User: What chemical problem does this site on the UPF0033 domain-containing protein from Betaproteobacteria pose for an antibody?

Expert: Its largely helical surface mixes hydrophobic side chains with basic and acidic ones. A binder has to cover nonpolar groups while accommodating charges of both signs. All structures and outcomes here are computed, and none has been confirmed by experiment.

User: Here is the target: MSEPHSDETLDVIGLNCPMPILRAKKALAAMEAGKILKVLATDKNAPDDFAAFCRQTGHQLLQVHNGEDGVMQMWVKHR

The starting Fv, our first baseline, numbered sequentially along each chain, is: VH: DVQLQESGPGLVKPSQSLSLTCSVTGYSITSGDLWSWIRQFPGNKLEWMGYIFHKDRTGFNPSLKSRFSITRDTSKNQFFLKLNSVTTEDTATYYCTRESFLRAGEFFWGQGTSVTVSS VL: DIQLTQTTSSLSASLGDRVTISCRASQDIDSDLNWYQQKPDGTVKLLIYYTSKLQSGVPSRFTASGSGRDYSLAISNLEQEDIATYFCQQDYNLSWTFGGGTKLEIK

Structure prediction before any mutation:
């Protein structure tokens, strides 16, 4: 499965709830509408948290990919 | 507009439990924002106490040594603080807060409720 | 925990003055610093988030800057309504922490 385009990358490896979401909120606030944030996370709750965050905010969770190294990758499009 | 209002007893005896309610209007607490309690001691020091997040995940300031819990009742649109084994050092004004995920810079504070711990 | 130090606990100034309030963190907090205003009646408002971003509805005479460990809030053209205590707060890591506050009085 090919990787989506991303405009910015956020590294939240090793951070736990709620910090991945709060860091993503900060990063997205500095981005223009339509830009894509790639998020790297290891918190098992991150996919669910980002789905809820996107539903709440109107951002779009484009893809979730679980890497073999335990690093989850998420692509979030700014509304 | 979102409004938060704290309520509960103003006086609690040492060794008892403090229970406070945050009533939220204008917004659903099930929306996945971050809901917290903050207290302000005499002398103005502010202390973040803990949060509740979606799926009822919670976290707390370790200084509270497991005395603190936070829960919610979505049918009443309320969330709650419980602080066990209080001492006079827990005398403070207690605020509930919301950090909005929708817009950066939207932090909402309640009006605060004063609690005195005294025999 | 990350400690925030506001070395000035109170300030006196005149209407129309400019004042600066400092906040120093015990470690680098990557610009994750907010400023709050607490009025004498106890109400608290966010003024500044992410070091320098002005909250909606806050007058442009409030400005802020900083990076790393050192941050400041400036209030220009002081008005009577600016009588308050000002707190810095970091949201870089849990537990979130606050400075001790700087009380502003206008003489």
């Amino acid at each position: 499965m090919s990787e989506p385009h991303s405009d910015e990358t956020l590294d939240v490896i090793g951070l736990n709830c709620p910090m991945p979401i709060l860091r993503a909120k900060k990063a997205l606030a500095a981005m223009e509408a339509g830009k894509i944030l790639k998020v790297l996370a290891t918190d098992k709750n991150a996919p669910d948290d980002f789905a809820a965050f996107c539903r709440q905010t109107g951002h779009q969770l484009l893809q979730v990919h679980n890497g073999e190294d335990g690093v989850m990758q998420m692509w979030v499009k700014h509304r | 507009d979102v409004q938060l209002q704290e309520s509960g007893p103003g006086l609690v005896k040492p060794s008892q439990s403090l229970s406070l309610t945050c009533s939220v209007t204008g917004y659903s607490i099930t929306s996945g924002d971050l809901w917290s309690w903050i207290r302000q001691f005499p002398g103005n020091k502010l202390e973040w106490m803990g949060y509740i997040f979606h799926k009822d995940r919670t976290g707390f300031n370790p200084s509270l040594k497991s005395r603190f819990s936070i829960t919610r009742d979505t049918s009443k649109n309320q969330f709650f603080l419980k602080l066990n084994s209080v001492t006079t050092e827990d005398t403070a004004t207690y605020y509930c807060t919301r950090e909005s995920f929708l817009r950066a810079g939207e932090f909402f504070w309640g009006q605060g409720t004063s609690v005195t711990v005294s025999s | 925990d990350i400690q925030l130090t506001q070395t000035t606990s109170s300030l006196s100034a005149s209407l129309g003055d400019r004042v600066t309030i400092s906040c120093r963190a015990s470690q680098d907090i990557d610009s994750d610093l907010n400023w709050y205003q607490q009025k004498p009646d106890g109400t608290v408002k966010l003024l500044i988030y992410y070091t320098s971003k002005l909250q909606s509805g806050v007058p442009s005479r409030f400005t802020a800057s900083g990076s790393g460990r050192d941050y400041s809030l400036a209030i220009s053209n002081l008005e009577q309504e600016d009588i308050a205590t000002y707190f810095c707060q970091q949201d870089y890591n849990l537990s979130w922490t606050f400075g001790g506050g700087t009380k502003l009085e206008i003489k």

What does heavy Arg57→Ser do?

Expert: It is predicted to impair binding severely. In CDR-H2, Arg57 lies against target Cys17 and Asn45 and forms a salt bridge with target Asp49. Serine only grazes Cys17, apparently lacking both the reach and the charge for this spot.

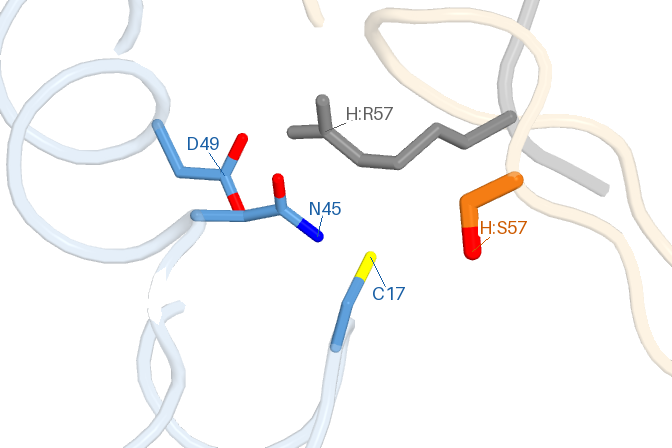
Heavy Arg57→Ser is shown near target Cys17, Asn45 and Asp49, with the old side chain gray, the new one orange and the target's residues blue. In every panel, a dashed line is a polar contact in that particular model; a bond that most other predictions lack is treated as absent in the text.

User: And a larger residue there, heavy Arg57→Tyr?

Expert: This mutant scores below the baseline. Tyrosine keeps the contact with target Cys17 and hydrogen bonds to Asn45, but the salt bridge is gone, and neighboring heavy Tyr51, Phe53 and His54 lose contacts. Size seems an incomplete substitute for positive charge.

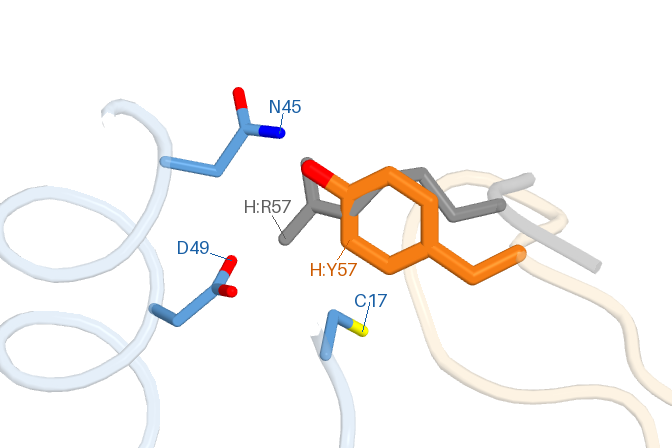
Heavy Arg57→Tyr is shown with target Cys17, Asn45 and Asp49.

User: What about heavy Glu99→Phe, in CDR-H3?

Expert: The change is predicted to be deleterious. Glu99 pairs with target Lys25, whereas phenylalanine rests against target Leu22. The hydrophobic contact probably fails to repay the lost salt bridge.

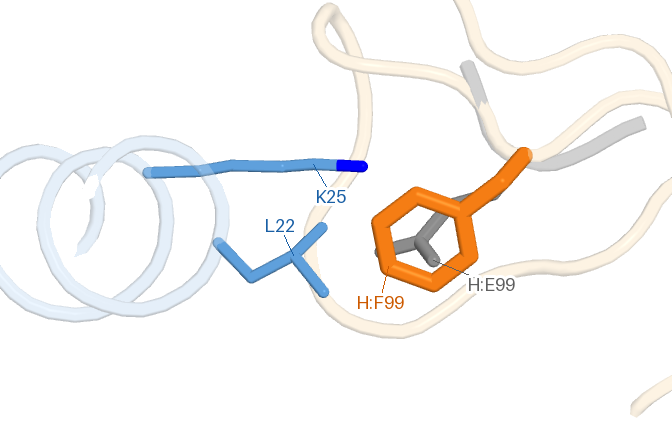
Heavy Glu99→Phe appears beside target Leu22 and Lys25.

User: How do heavy Leu34→Met and heavy Tyr51→Phe fare together?

Expert: They are predicted to impair binding. In CDR-H1, methionine retains leucine's contact with target Pro18 and adds Leu22. In CDR-H2, phenylalanine sits against target Cys17 and Pro18 but lacks the hydroxyl that tyrosine offers to the Cys17 backbone. That lost hydrogen bond is a plausible cause, though the pair cannot be separated.

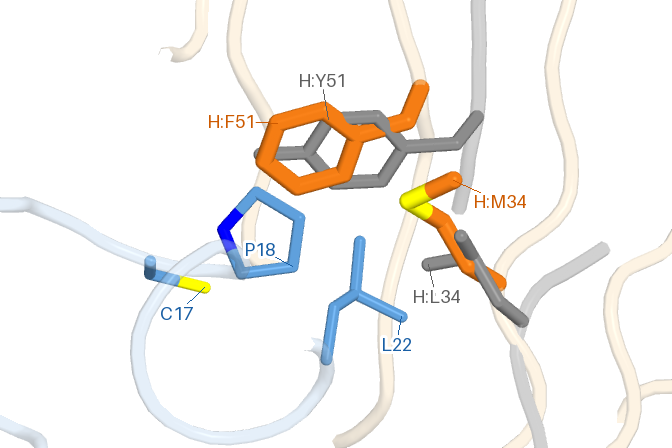
Heavy Leu34→Met and Tyr51→Phe are drawn with target Cys17, Pro18 and Leu22.

User: And heavy Tyr51→Glu alone?

Expert: It scores far below the baseline. Glutamate still touches target Pro18, but the ring and the hydrogen bond to the Cys17 backbone are gone, and light Asp30 gives up target Lys26 to light Asp91. Both replacements at position 51 lose that hydrogen bond, which suggests it matters.

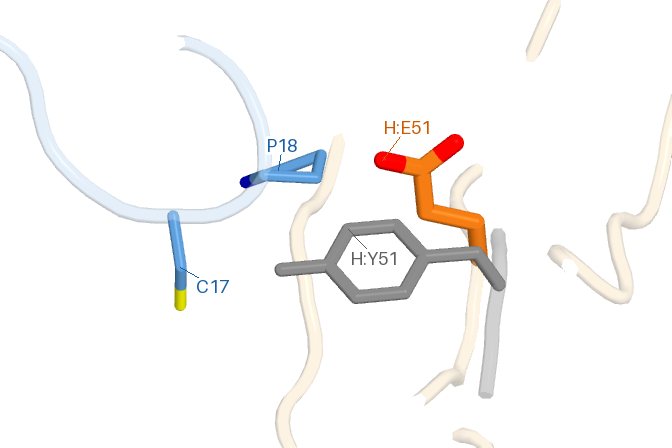
Heavy Tyr51→Glu is shown with target Cys17 and Pro18.

User: What happens with heavy Tyr27→Val, in CDR-H1?

Expert: The predicted effect is neutral. Tyrosine hydrogen bonds to target Gln56, while valine makes no lasting contact. That bond appears dispensable, perhaps because water can serve the glutamine equally well.

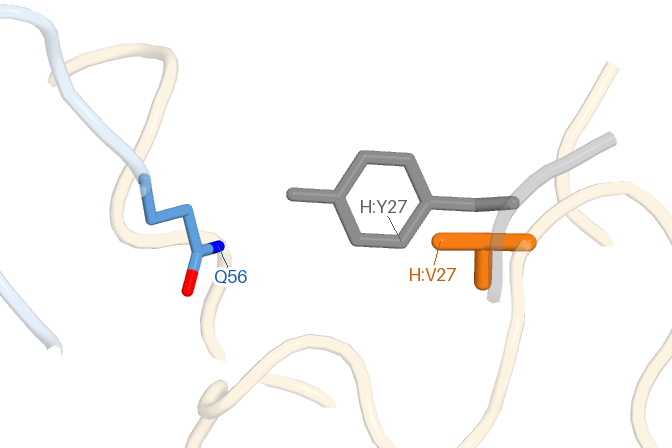
Heavy Tyr27→Val appears with target Gln56.

User: What of heavy Tyr27→Trp with heavy Arg57→Gln?

Expert: The pair is predicted to be strongly deleterious. Tryptophan loses the bond to target Gln56, and glutamine keeps only the Cys17 contact, giving up Asn45 and the Asp49 salt bridge. The earlier single changes make position 57 the likelier cause, although neither of these is isolated.

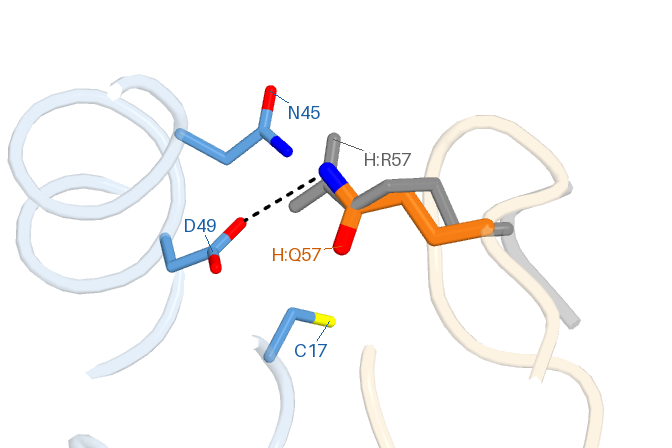
Heavy Arg57→Gln is drawn with target Cys17, Asn45 and Asp49.

User: How about heavy Phe101→Met, in CDR-H3?

Expert: This is predicted to improve binding, and the mutant becomes the baseline. Phenylalanine contacts target Ile21 and Phe53; methionine contacts target Leu22 and Phe53. A flexible chain may fit this hydrophobic patch better than a rigid ring. The gain comes despite losses elsewhere, including the salt bridge from light Asp30 to target Lys26.

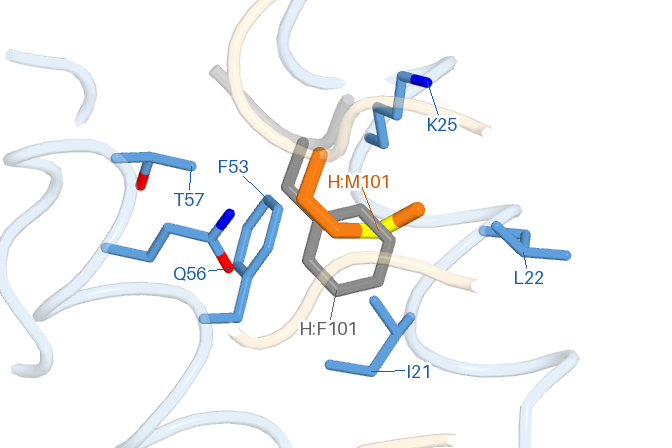
Heavy Phe101→Met is shown among target Ile21, Leu22, Lys25, Phe53, Gln56 and Thr57.

User: With Met101 in place, what does heavy Phe53→Tyr do?

Expert: Binding is predicted to be greatly impaired. In this baseline, the CDR-H2 phenylalanine nestles against target Cys17, Pro18 and Ile21. Tyrosine keeps only Pro18, and adjacent heavy His54 loses its packing with target Asp49 and Ala52. The added hydroxyl probably crowds a nonpolar space and shifts the loop.

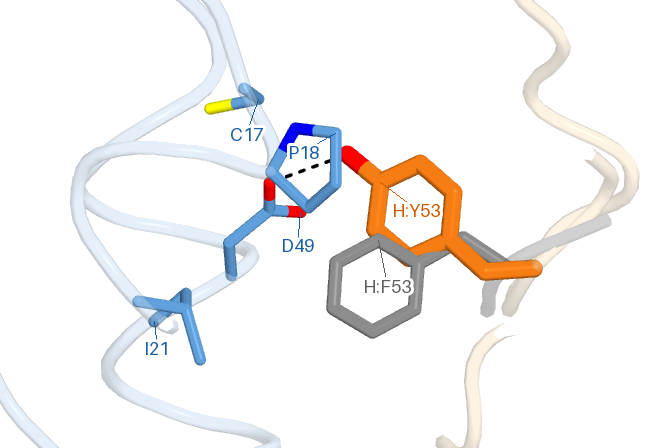
Heavy Phe53→Tyr appears with target Cys17, Pro18, Ile21 and Asp49.

User: What about light Thr51→Ala together with light Asn93→Ser?

Expert: The mutant scores above the baseline, and both changes are carried forward. Position 51, in CDR-L2, has no persistent target contact before or after. In CDR-L3, Asn93 hydrogen bonds to target Arg23, while serine just brushes Met19. Light Asp30 regains its salt bridge with target Lys26, which may help, but the contacts give no clear explanation and neither change can take the credit alone.

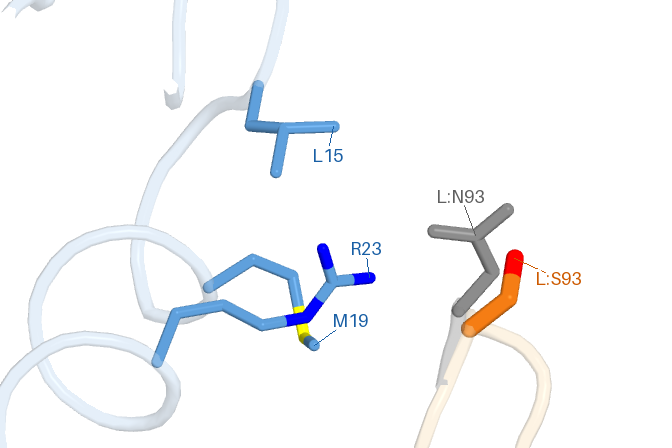
Light Asn93→Ser is shown with target Leu15, Met19 and Arg23.

User: And heavy Gly32→Ile, in CDR-H1?

Expert: It is predicted to be beneficial and joins the baseline. Glycine offers only a backbone hydrogen bond to target Gln56. Isoleucine preserves it and lays a branched side chain against target Asp49, Ala52, Phe53 and Gln56, presumably filling vacant space. Heavy Met101 also reaches target Ile21, and heavy Leu102 gains a backbone hydrogen bond with target Arg79.

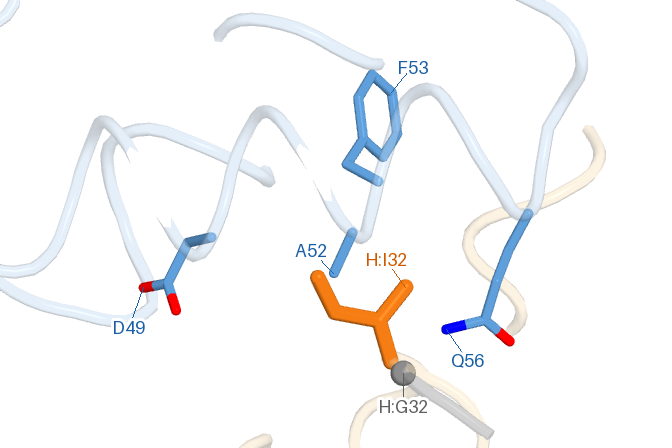
Heavy Gly32→Ile is drawn with target Asp49, Ala52, Phe53 and Gln56.

User: How does heavy Leu102→Ser plus light Trp96→Phe compare?

Expert: It scores about level with the baseline, which stays unchanged. In CDR-H3, serine trades leucine's contacts with target Thr57 and Arg79 for a hydrogen bond to Gln56. In CDR-L3, phenylalanine covers target Met19 and Leu22, as tryptophan does.

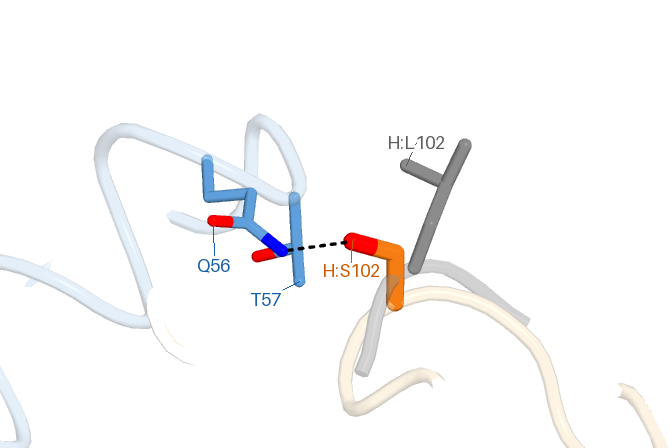
Heavy Leu102→Ser appears beside target Gln56 and Thr57.

User: What does heavy Glu99→Trp do?

Expert: The prediction is that it impairs binding. The salt bridge with target Lys25 disappears, the indole only skims Leu22, and heavy Tyr51 loses its bond to the target Cys17 backbone. As with phenylalanine, aromatic bulk seems a poor exchange for the charge pair.

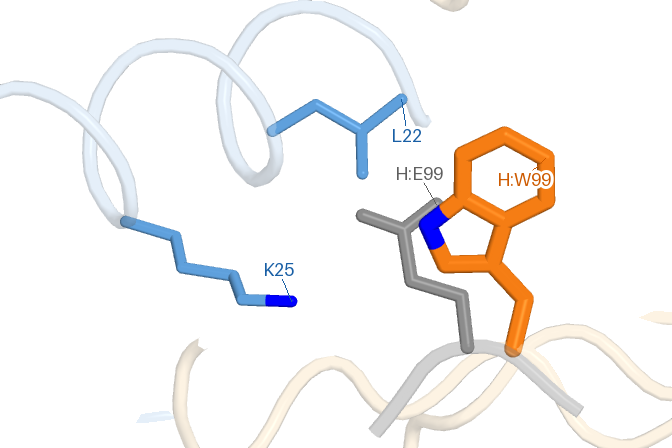
Heavy Glu99→Trp is shown with target Leu22 and Lys25.

User: And heavy Ser31→Leu with light Trp96→Phe?

Expert: This combination is predicted to be neutral. In CDR-H1, leucine leans on target Gln56, which serine scarcely reaches, and the smaller ring at light 96 again retains target Met19 and Leu22.

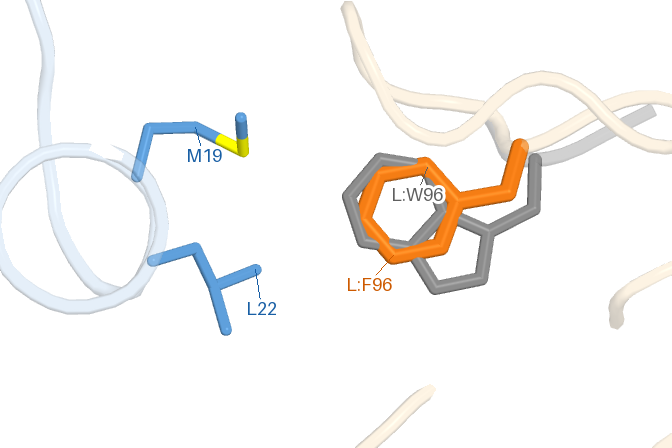
Light Trp96→Phe is drawn with target Met19 and Leu22.

User: What about heavy Arg103→Tyr, in CDR-H3?

Expert: Predicted binding is essentially unchanged. Both residues make only glancing contact with target Lys25 and Arg79. Removing a positive charge near them might seem helpful, but the position is probably too peripheral to matter.

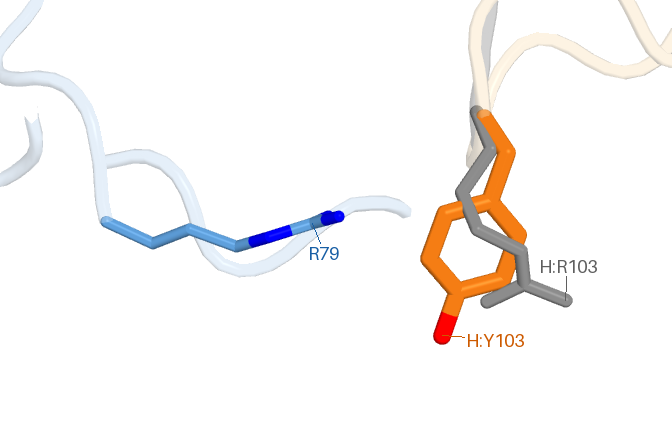
Heavy Arg103→Tyr appears near target Arg79.

User: What does light Trp96→Phe do by itself?

Expert: It scores on a par with the baseline. Either ring covers target Met19 and Leu22, so tryptophan's extra size and ring nitrogen seem unnecessary.

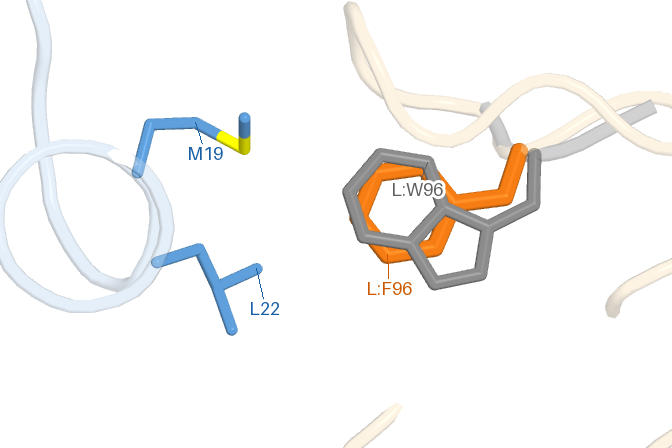
Light Trp96→Phe is shown against target Met19 and Leu22.

User: And heavy Ser31→Leu by itself?

Expert: That is also predicted to be neutral. Leucine turns a faint contact with target Gln56 into a fuller one, but covering more of a polar side chain apparently earns little.

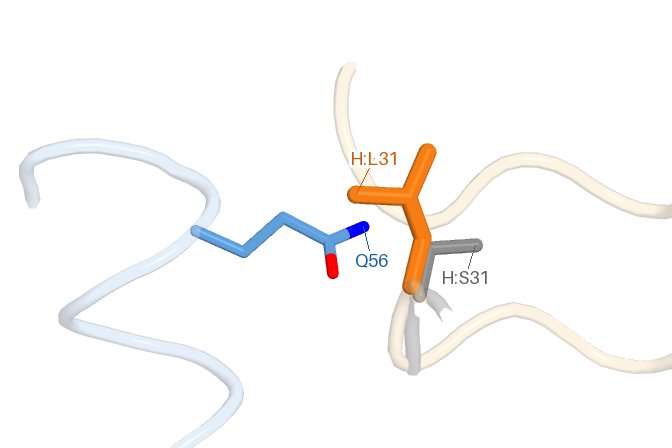
Heavy Ser31→Leu is drawn beside target Gln56.

User: And heavy Leu102→Ser alone?

Expert: It scores about the same as the baseline. The new hydrogen bond to target Gln56 may offset the lost packing with Thr57 and backbone bond with Arg79, or these contacts may all count for little.

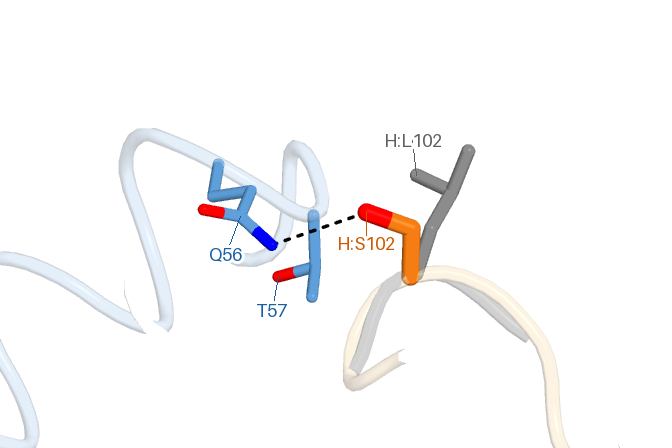
Heavy Leu102→Ser is shown with target Gln56 and Thr57.

User: Which design is best overall?

Expert: The one carrying heavy Gly32→Ile and Phe101→Met with light Thr51→Ala and Asn93→Ser. It scores far above the start, and its interface is predicted with confidence.

Its sequence is: VH: DVQLQESGPGLVKPSQSLSLTCSVTGYSITSIDLWSWIRQFPGNKLEWMGYIFHKDRTGFNPSLKSRFSITRDTSKNQFFLKLNSVTTEDTATYYCTRESMLRAGEFFWGQGTSVTVSS VL: DIQLTQTTSSLSASLGDRVTISCRASQDIDSDLNWYQQKPDGTVKLLIYYASKLQSGVPSRFTASGSGRDYSLAISNLEQEDIATYFCQQDYSLSWTFGGGTKLEIK

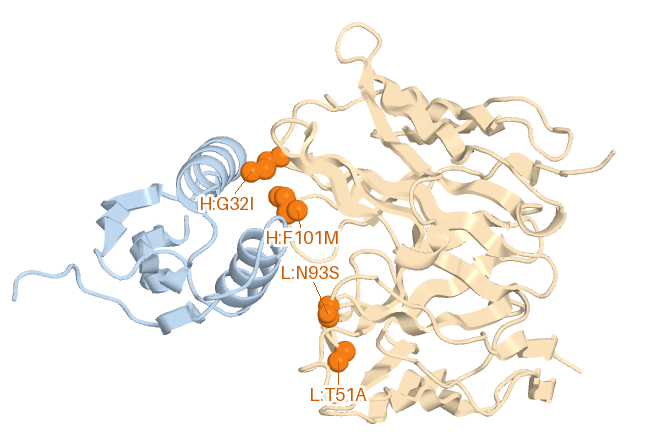
The whole final complex is shown with the target pale blue, the binder pale orange and the side chains that differ from the start as orange spheres.

User: So what does this target want from a binder?

Expert: The predictions favor close nonpolar packing flanked by matched charges. On the heavy chain, that means a branched isoleucine at 32 against target Ala52 and Phe53, a flexible methionine at 101 against target Ile21, Leu22 and Phe53, and phenylalanine at 53 beside target Cys17 and Pro18. They also favor heavy Tyr51 bonding to the target Cys17 backbone, heavy Arg57 facing target Asp49, and heavy Glu99 facing target Lys25.

On the light chain, either tryptophan or phenylalanine at 96 suits target Met19 and Leu22, and Ala51 and Ser93 are favored as a pair. Light Asp30 and Asp32 meet target Lys26, though neither is varied here. Heavy 27, 31, 102 and 103 tolerate the single changes tried.

The predictions argue against removing the charge at heavy 57 or 99, putting an acid at heavy 51, or adding a hydroxyl to the ring at heavy 53.